# Designing an antibody Fv against glutaredoxin

The surface of glutaredoxin covered here runs from a loop with an exposed leucine onto the neighbouring helix, and across to a second helix and nearby loops. The binder is an antibody Fv with a heavy chain (HC) and a light chain (LC), each numbered sequentially. Every structure and outcome below is a computed prediction, with no binding measured.

Target: MQPVEIYSSPLCGFCHAAKRLLKQKGVNFSEINVLAQPARKSEMLKRANGRHTVPQIFVGKTHVGGYDELSALERAGKLDALLGK

Starting design: VH: EVQLQESGPSLVKPSQTLSLTCSVTGDSVLNIVLSWIRKFPGNKLEYMGYISYDGDTYYHPSLKSRISITRDTSKNQHYLQLSSVTTEDTATYYCANGKLEYWGEGTLVTVSA VL: DIVLTQSPATLSVTPGDSVSLSCRASQSILSSLHWYQQKSHESPRLLIKYATTLQSGIPSRFSGSGSGTDFTLSINSVETEDFGMYFCQQDYTLPLTFGGGTKLEIK

The predicted pose of the binder on its target:
């Protein structure tokens, strides 16, 4: 299974939605809280090609994007394959 | 559409506990982060804290000894309690989502002897 | 705590004028700066998020610019419904903080 990382904020509703979807898929993920660690926001900007909003989700080396992109993969039936299930 | 509405007493005596309710319609409290903000006379806004989806809270350090933010998922409501109030706590109190995109109408609370 | 300093405190204009409101952060907050309007007896209304993104339903005469520490809200051709208070707010780090506000009033 590919490692999953999510850049998030406790203030972000879509971050919660993204984490809930990943949990429903039975996926363990690493969470990087950019509100608690503001320095990690610069890291996210570099990895996400300048995107400054949360969530930003990575599966292995693949940048999925935010919740819209994650949920679109789920609706298309492609998320399980990406996760390596 | 999510709507927020504050309710509670408009007058509180010094040393008492201010208790406010934020009622949520159009979504579940399990799907939103709820923040409390107050606006003092003179237009100063102060962020008070939040309660997250899983019940975790954050409180502004200046309030942490006096503030409690809780929720009742069966009533779809959030609550603010602020103990040991003084006249300096007179303000309009708002609830809003975590990112402060939508706000309640606000409720004026006056602390007076 | 990140201090947001808004200037001017009061801006008196005639409808049709174009104006700029300033917000300066005490440290870099990247683009984590949001603009609100609040009219008398109303709750705050989000206008601009992330420094430059116009919130849905907000007239295009409103725009935002800046990053880092210096931010500007611009209103092109002020209308009578635009008079009121304007606040900037940051969510780069906790606690969330607001600027002191700029009052936009009729000359």
């Amino acid at each position: 299974m590919q490692p999953v990382e999510i850049y998030s904020s406790p203030l972000c509703g879509f971050c919660h939605a993204a984490k809930r979807l990943l949990k429903q898929k039975g996926v363990n993920f690493s969470e990087i809280n950019v509100l608690a660690q503001p320095a990690r926001k610069s890291e996210m900007l570099k990895r996400a090609n300048g995107r400054h909003t949360v969530p930003q989700i990575f599966v292995g080396k693949t940048h999925v994007g935010g919740y819209d992109e994650l949920s679109a993969l789920e609706r298309a039936g492609k998320l399980d394959a990406l996760l390596g299930k | 559409e999510v709507q927020l509405q504050e309710s509670g007493p408009s007058l509180v005596k010094p040393s008492q506990t201010l208790s406010l309710t934020c009622s949520v319609t159009g979504d579940s409290v399990l799907n939103i982060v709820l923040s409390w903000i107050r606006k003092f006379p003179g237009n100063k806004l102060e962020y008070m804290g939040y309660i997250s989806y899983d019940g975790d809270t954050y409180y502004h350090p200046s309030l942490k000894s006096r503030i409690s933010i809780t929720r009742d998922t069966s009533k779809n409501q959030h609550y603010l309690q602020l103990s040991s109030v003084t006249t300096e706590d007179t303000a309009t109190y708002y609830c809003a989502n975590g990112k402060l995109e939508y706000w309640g109408e606000g409720t004026l609370v006056t602390v007076s002897a | 705590d990140i201090v947001l300093t808004q200037s001017p405190a009061t801006l008196s204009v005639t409808p049709g004028d174009s104006v700029s409101l300033s917000c300066r952060a005490s440290q870099s907050i990247l683009s984590s700066l949001h603009w609100y309007q609040q009219k008398s007896h109303e709750s705050p209304r989000l206008l601009i998020k992330y420094a430059t993104t116009l919130q849905s339903g907000i007239p295009s005469r409103f725009s935002g610019s800046g990053s880092g520490t210096d931010f500007t809200l611009s209103i092109n051709s002020v209308e009578t419904e635009d008079f009121g208070m304007y606040f900037c707010q940051q969510d780069y780090t906790l606690p969330l903080t607001f600027g002191g506000g700029t009052k936009l009033e009729i000359k």

At the start, target L11 lies among HC V33, Y50 and K99 and LC L96. HC L30, N31 and Y53 meet the helix bearing target H16 and R20, while the LC covers target L35, P38, K41, H52 and T53. Each variant is compared with the working design, the best so far.

## Variant 1: HC I32F

Problem: HC I32, in CDR-H1, has no lasting contact with the target. What does phenylalanine do here?

Solution: Predicted binding is essentially unchanged. F32 does not engage the target either, so the ring seems to add nothing by itself. The starting design stays.

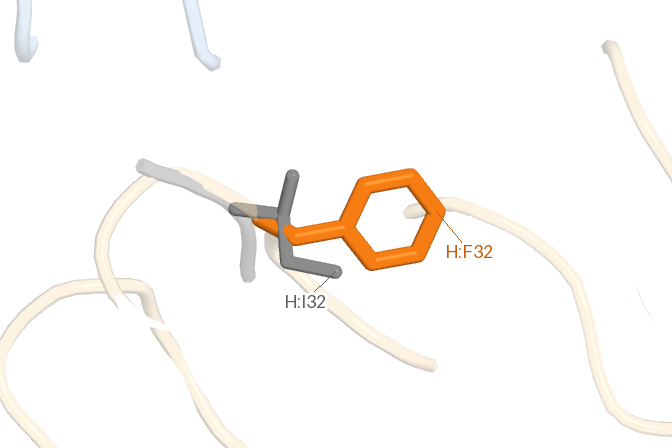
HC I32F has no target residue near enough to draw; close-ups show old side chains in gray, new ones in orange and target residues in blue. The close-ups each come from a single predicted structure, whose polar contacts are dashed; the text follows the consensus of the predictions, so the two can differ.

## Variant 2: HC I32F and Y53P

Problem: HC Y53, in CDR-H2, rests against target H16, while HC I32 is out of contact. What follows from Y53P together with I32F?

Solution: The pair is predicted to improve binding, and both changes enter the working design. P53 still meets H16, F32 stays clear of the target, and HC K99 loosens from target L11. Since I32F alone is neutral, proline probably supplies the gain, perhaps by stiffening the loop, though it may need F32 alongside.

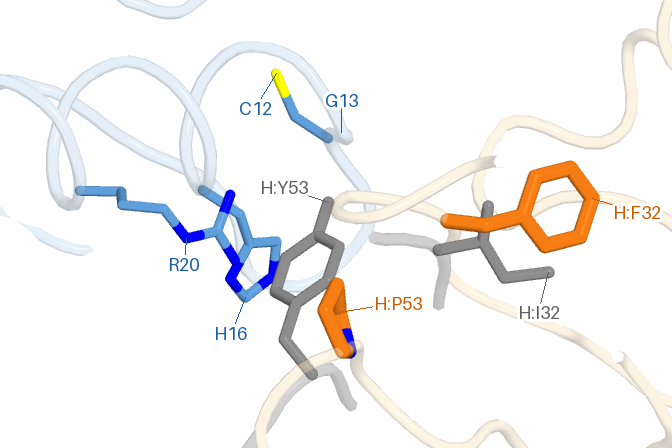
HC Y53P and I32F with target C12, G13, H16 and R20.

## Variant 3: HC S52T

Problem: HC S52, in CDR-H2, only grazes target H16. How does threonine compare?

Solution: The model expects it to help, and T52 is carried forward. It sits firmly against H16. Threonine keeps the hydroxyl and adds a methyl group, which plausibly fills a small gap beside the histidine ring.

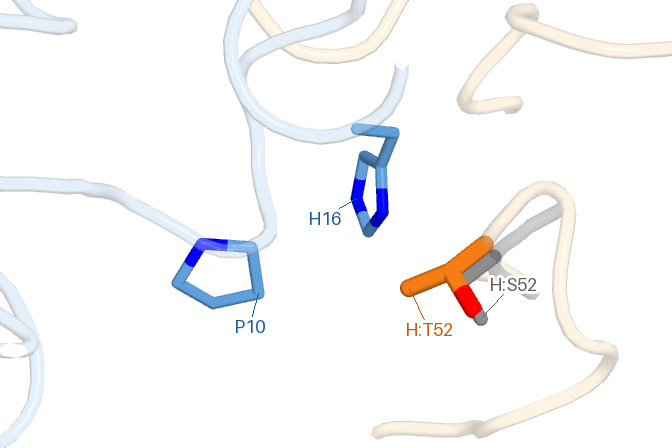
HC S52T with target P10 and H16.

## Variant 4: HC T52S and LC D91E

Problem: HC T52 leans on target H16, and LC D91, in CDR-L3, brushes target L11, L35 and K41. What if the first reverts to serine and the second lengthens to glutamate?

Solution: Predicted binding stays level, and neither change is kept. S52 slackens against H16, while E91 settles against L11. HC K99 regains L11, and LC T93 meets target P38 and hydrogen-bonds to the backbone of target L35. These gains may offset the loss of threonine, but D91E is not tried alongside T52.

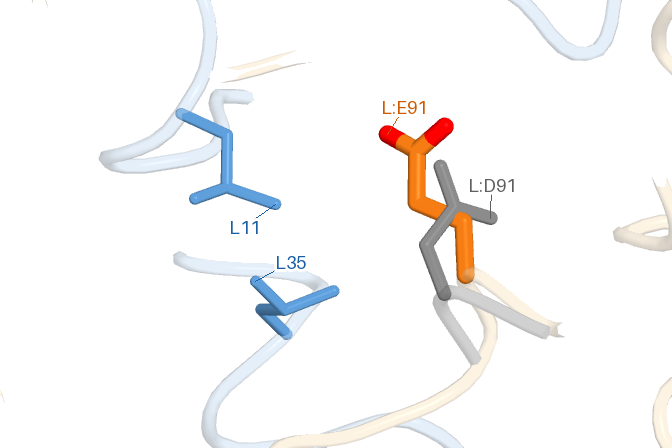
LC D91E with target L11 and L35.

## Variant 5: HC S28F

Problem: HC S28, in CDR-H1, makes no regular contact with the target. Does a large aromatic side chain alter the prediction?

Solution: Hardly, so S28 remains. F28 reaches target G13, F14 and A17, a reasonable setting for a nonpolar ring. The contacts do not explain why this brings no benefit.

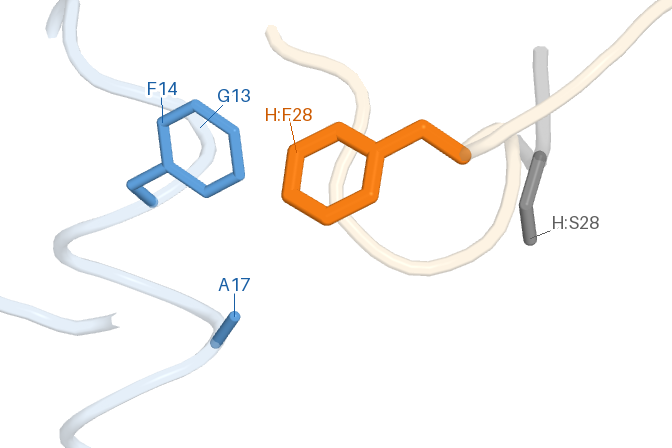
HC S28F with target G13, F14 and A17.

## Variant 6: HC L30S

Problem: In the working design, HC L30 of CDR-H1 makes a backbone hydrogen bond to target R20. What happens with serine?

Solution: The model sees no real difference, and L30 stays. S30 only skims R20 and the hydrogen bond is gone, suggesting that neither this bond nor the leucine side chain is essential.

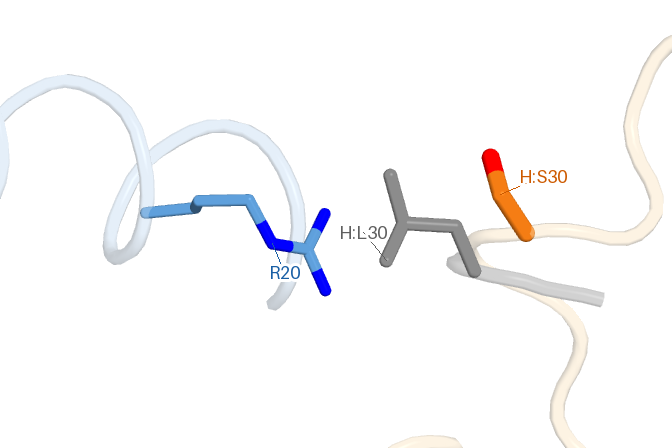
HC L30S with target R20.

## Variant 7: HC G98D

Problem: HC G98, in CDR-H3, lies at the fringe of target L11. How does aspartate fare?

Solution: It is predicted to impair binding severely, so glycine is retained. D98 hydrogen-bonds to the backbone of target G13, but HC N31 loses both its contact with target A17 and its hydrogen bond to R20. A charged side chain where there was none probably crowds the interface and shifts CDR-H1.

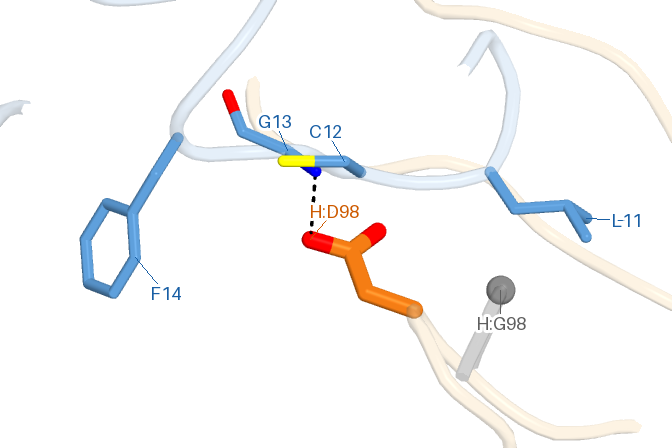
HC G98D with target L11, C12, G13 and F14.

## Variant 8: LC L30Y and L96P

Problem: LC L30, in CDR-L1, lies along target K41, and LC L96, in CDR-L3, presses against target L11. What do tyrosine and proline do in their places?

Solution: This variant is far less likely to bind, by the model, and both leucines stay. Neither Y30 nor P96 holds a contact with the target. Losing nonpolar cover for L11 and the stem of K41 is a likely cause, but the cost cannot be divided between the changes.

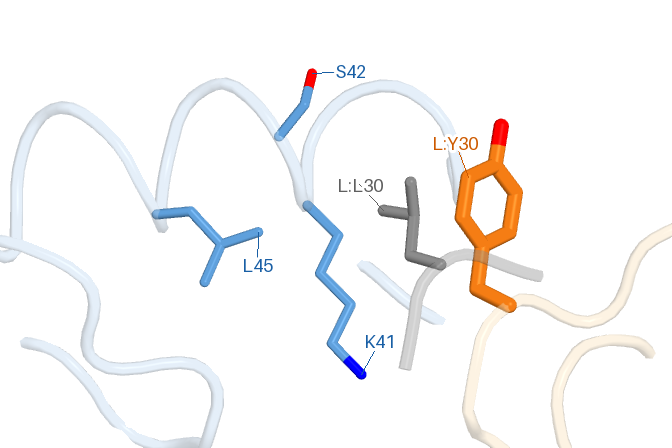
LC L30Y with target K41, S42 and L45.

## Variant 9: LC Y92D

Problem: LC Y92, in CDR-L3, rests on target P38, close to target K41. What is the effect of aspartate?

Solution: Binding is predicted to be weaker, and the working design keeps Y92. D92 forms a salt bridge with K41 but gives up P38. Aromatic rings sit well against proline, and a charge pair that competes with water apparently cannot repay that loss.

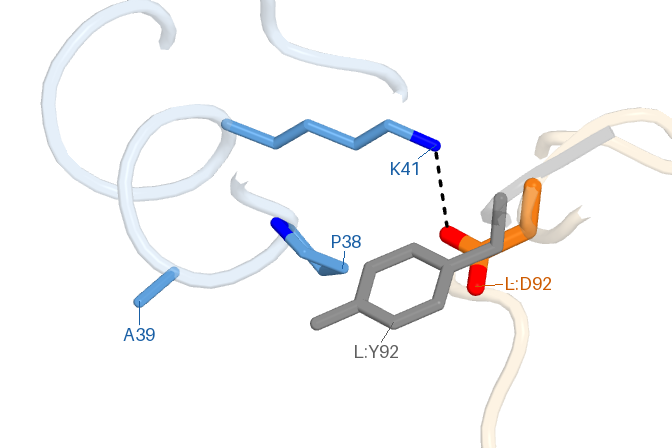
LC Y92D with target P38, A39 and K41.

## Variant 10: HC K99Y

Problem: HC K99, in CDR-H3, now has only a glancing contact with target L11. How does tyrosine perform?

Solution: Predicted binding holds steady, and the change is set aside. Y99 lies against target L11 and C12, so fuller contact here does not appear sufficient for a gain.

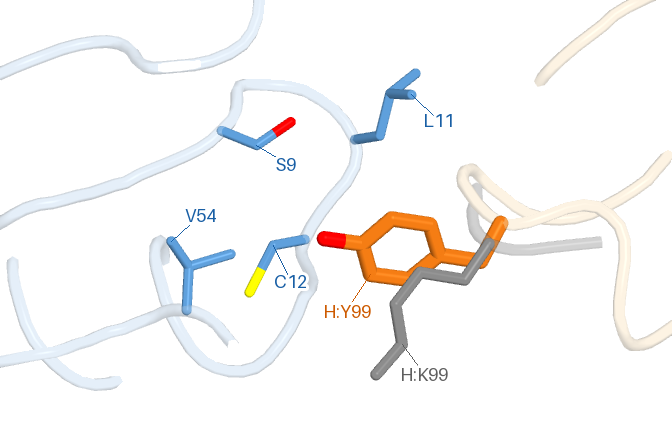
HC K99Y with target S9, L11, C12 and V54.

## Variant 11: HC V33W

Problem: HC V33, in CDR-H1, sits against target L11. What comes of tryptophan here?

Solution: It is expected to hurt badly, and V33 stays. The model no longer settles on a reliable arrangement of the complex, so no new contacts can be assigned. The indole is probably too large for the space around L11.

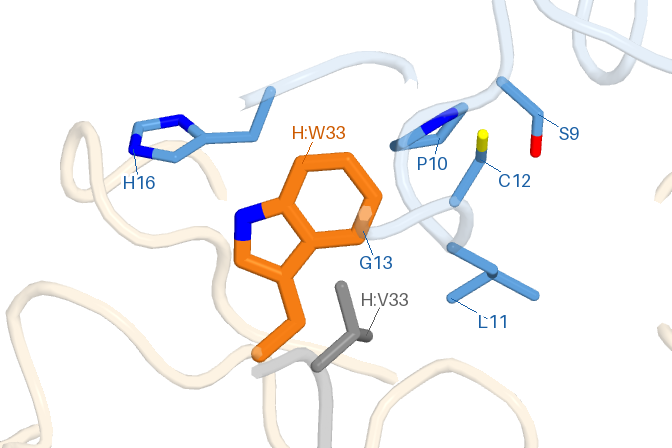
HC V33W with target S9, P10, L11, C12, G13 and H16.

## Variant 12: HC K99E

Problem: HC K99 is still at the edge of target L11. What does reversing its charge do?

Solution: The variant is predicted to bind more tightly and becomes the working design. E99 meets target L11 and C12, just as tyrosine does without benefit, so those contacts alone do not explain the gain. A negative charge may suit the spot, since C12 lies by the start of a helix, where backbone amides favor anions.

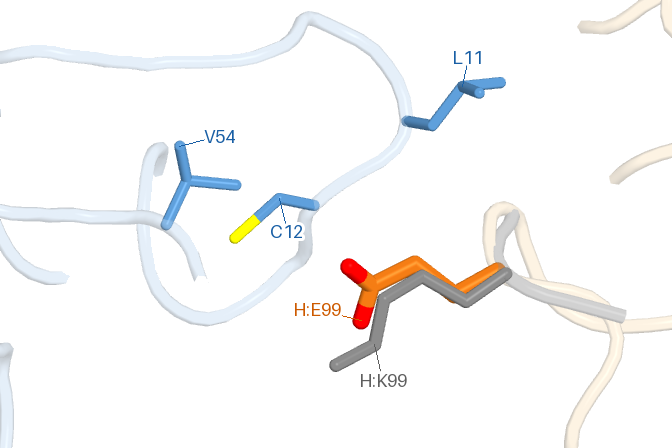
HC K99E with target L11, C12 and V54.

## Variant 13: LC S31A and Q55M

Problem: LC S31, in CDR-L1, and LC Q55, in CDR-L2, both lack a stable target contact. What if they become alanine and methionine?

Solution: The prediction scarcely moves, and neither is adopted. A31 just brushes target H52 and M55 stays out of contact, so both positions seem peripheral.

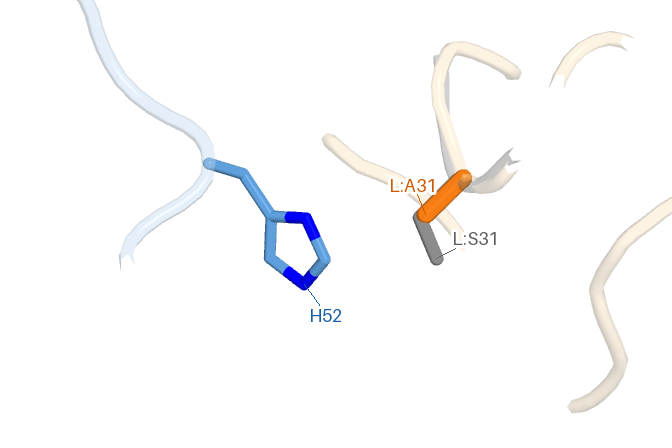
LC S31A with target H52.

## Variant 14: HC N31F

Problem: HC N31, in CDR-H1, touches target A17 and hydrogen-bonds to target R20. How does phenylalanine compare?

Solution: The two are about equally likely to bind, by the model, and N31 remains. F31 spreads over target H16, A17 and R20, but the hydrogen bonds to R20 from both this position and the HC L30 backbone disappear. Broader packing may roughly balance the lost polar contacts.

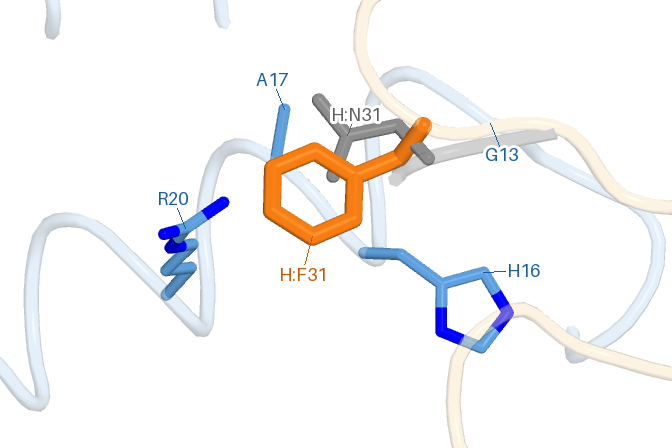
HC N31F with target G13, H16, A17 and R20.

## Variant 15: LC T52S

Problem: LC T52, in CDR-L2, does not engage the target. What does removing its methyl group do?

Solution: No appreciable effect on binding is predicted, so threonine stays. S52 is also out of contact, which probably accounts for the result. Elsewhere HC N31 picks up target H16, without evident benefit.

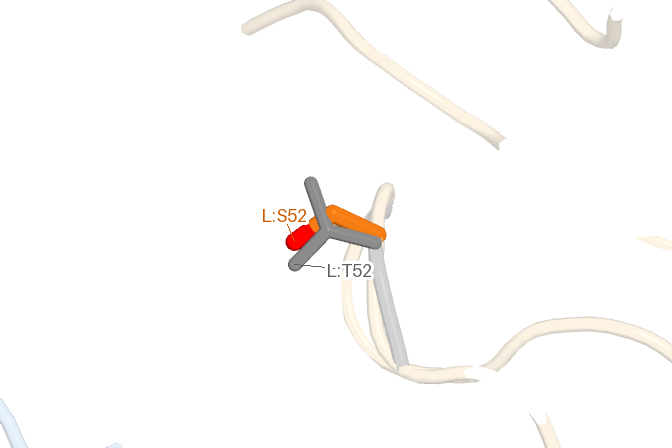
LC T52S, with no target residue near enough to draw.

## Variant 16: LC T93I

Problem: LC T93, in CDR-L3, lightly touches target L35 and P38. What happens with isoleucine?

Solution: It is expected neither to help nor to hurt, and is not kept. I93 makes firmer contact with P38, but LC Y92 already covers that proline, so more nonpolar surface may add little.

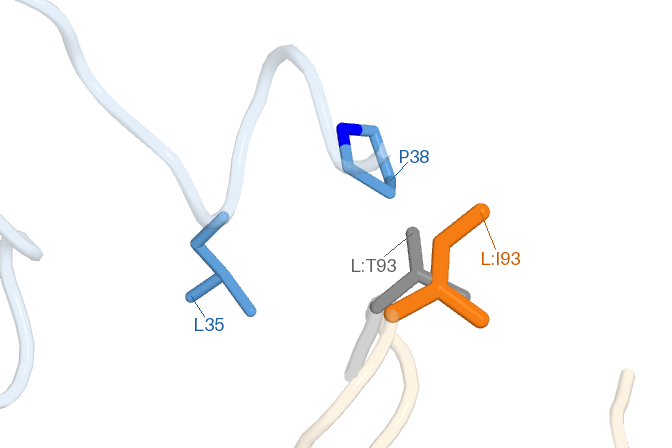
LC T93I with target L35 and P38.

## Variant 17: HC N31F and LC S32D

Problem: HC N31 meets target A17 and R20, and LC S32, in CDR-L1, hydrogen-bonds to target K41. What do phenylalanine and aspartate do together?

Solution: Predicted binding is much the same, and the working design stands. F31 again covers target H16, A17 and R20, and the HC L30 backbone bond is again lost. D32 lies against K41 and forms a salt bridge. As N31F alone is neutral, this bridge seems worth no more than serine's hydrogen bond.

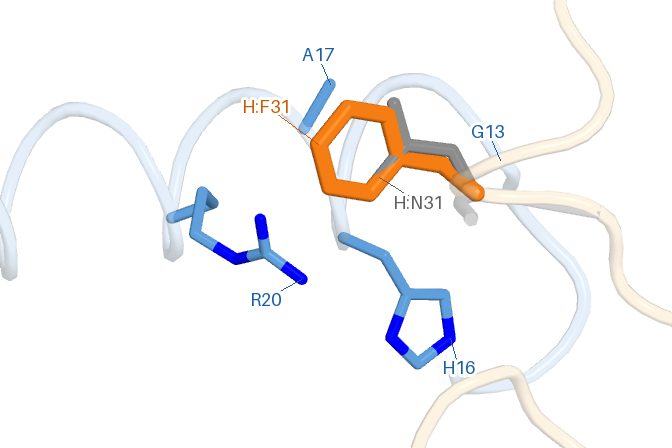
HC N31F with target G13, H16, A17 and R20.

## The final design

The best design is variant 12, carrying HC I32F, S52T, Y53P and K99E with an unchanged LC. It is predicted to bind far better than the start, and its interface is modelled with confidence.

Final design: VH: EVQLQESGPSLVKPSQTLSLTCSVTGDSVLNFVLSWIRKFPGNKLEYMGYITPDGDTYYHPSLKSRISITRDTSKNQHYLQLSSVTTEDTATYYCANGELEYWGEGTLVTVSA VL: DIVLTQSPATLSVTPGDSVSLSCRASQSILSSLHWYQQKSHESPRLLIKYATTLQSGIPSRFSGSGSGTDFTLSINSVETEDFGMYFCQQDYTLPLTFGGGTKLEIK

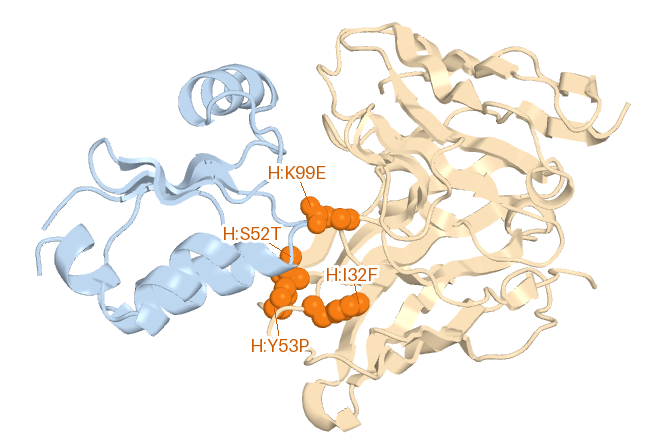
The whole final complex, with the target in pale blue, the binder in pale orange and the side chains that differ from the start as orange spheres.

## What this target wants

The predictions favor a close, largely nonpolar fit around target L11, supplied by HC V33 and Y50 and LC L96. Nearby, they prefer glycine to aspartate at HC 98, and glutamate to lysine or tyrosine at HC 99. Target H16 is best served by compact side chains, threonine at HC 52 and proline at HC 53, the latter assessed only with HC F32. Against target A17 and R20, HC 31 can be polar or aromatic.

On the LC side, the predictions favor tyrosine at 92 against target P38, with L30 and S32 at target K41. LC L94 on target L35 and LC Y50 on target H52 and T53 complete the interface, though neither is varied.

The model disfavors great bulk at HC 33, replacing LC L30 and L96 together with tyrosine and proline, and trading the ring at LC 92 for a salt bridge. Extra contact at HC 28 or LC 93 brings no predicted gain.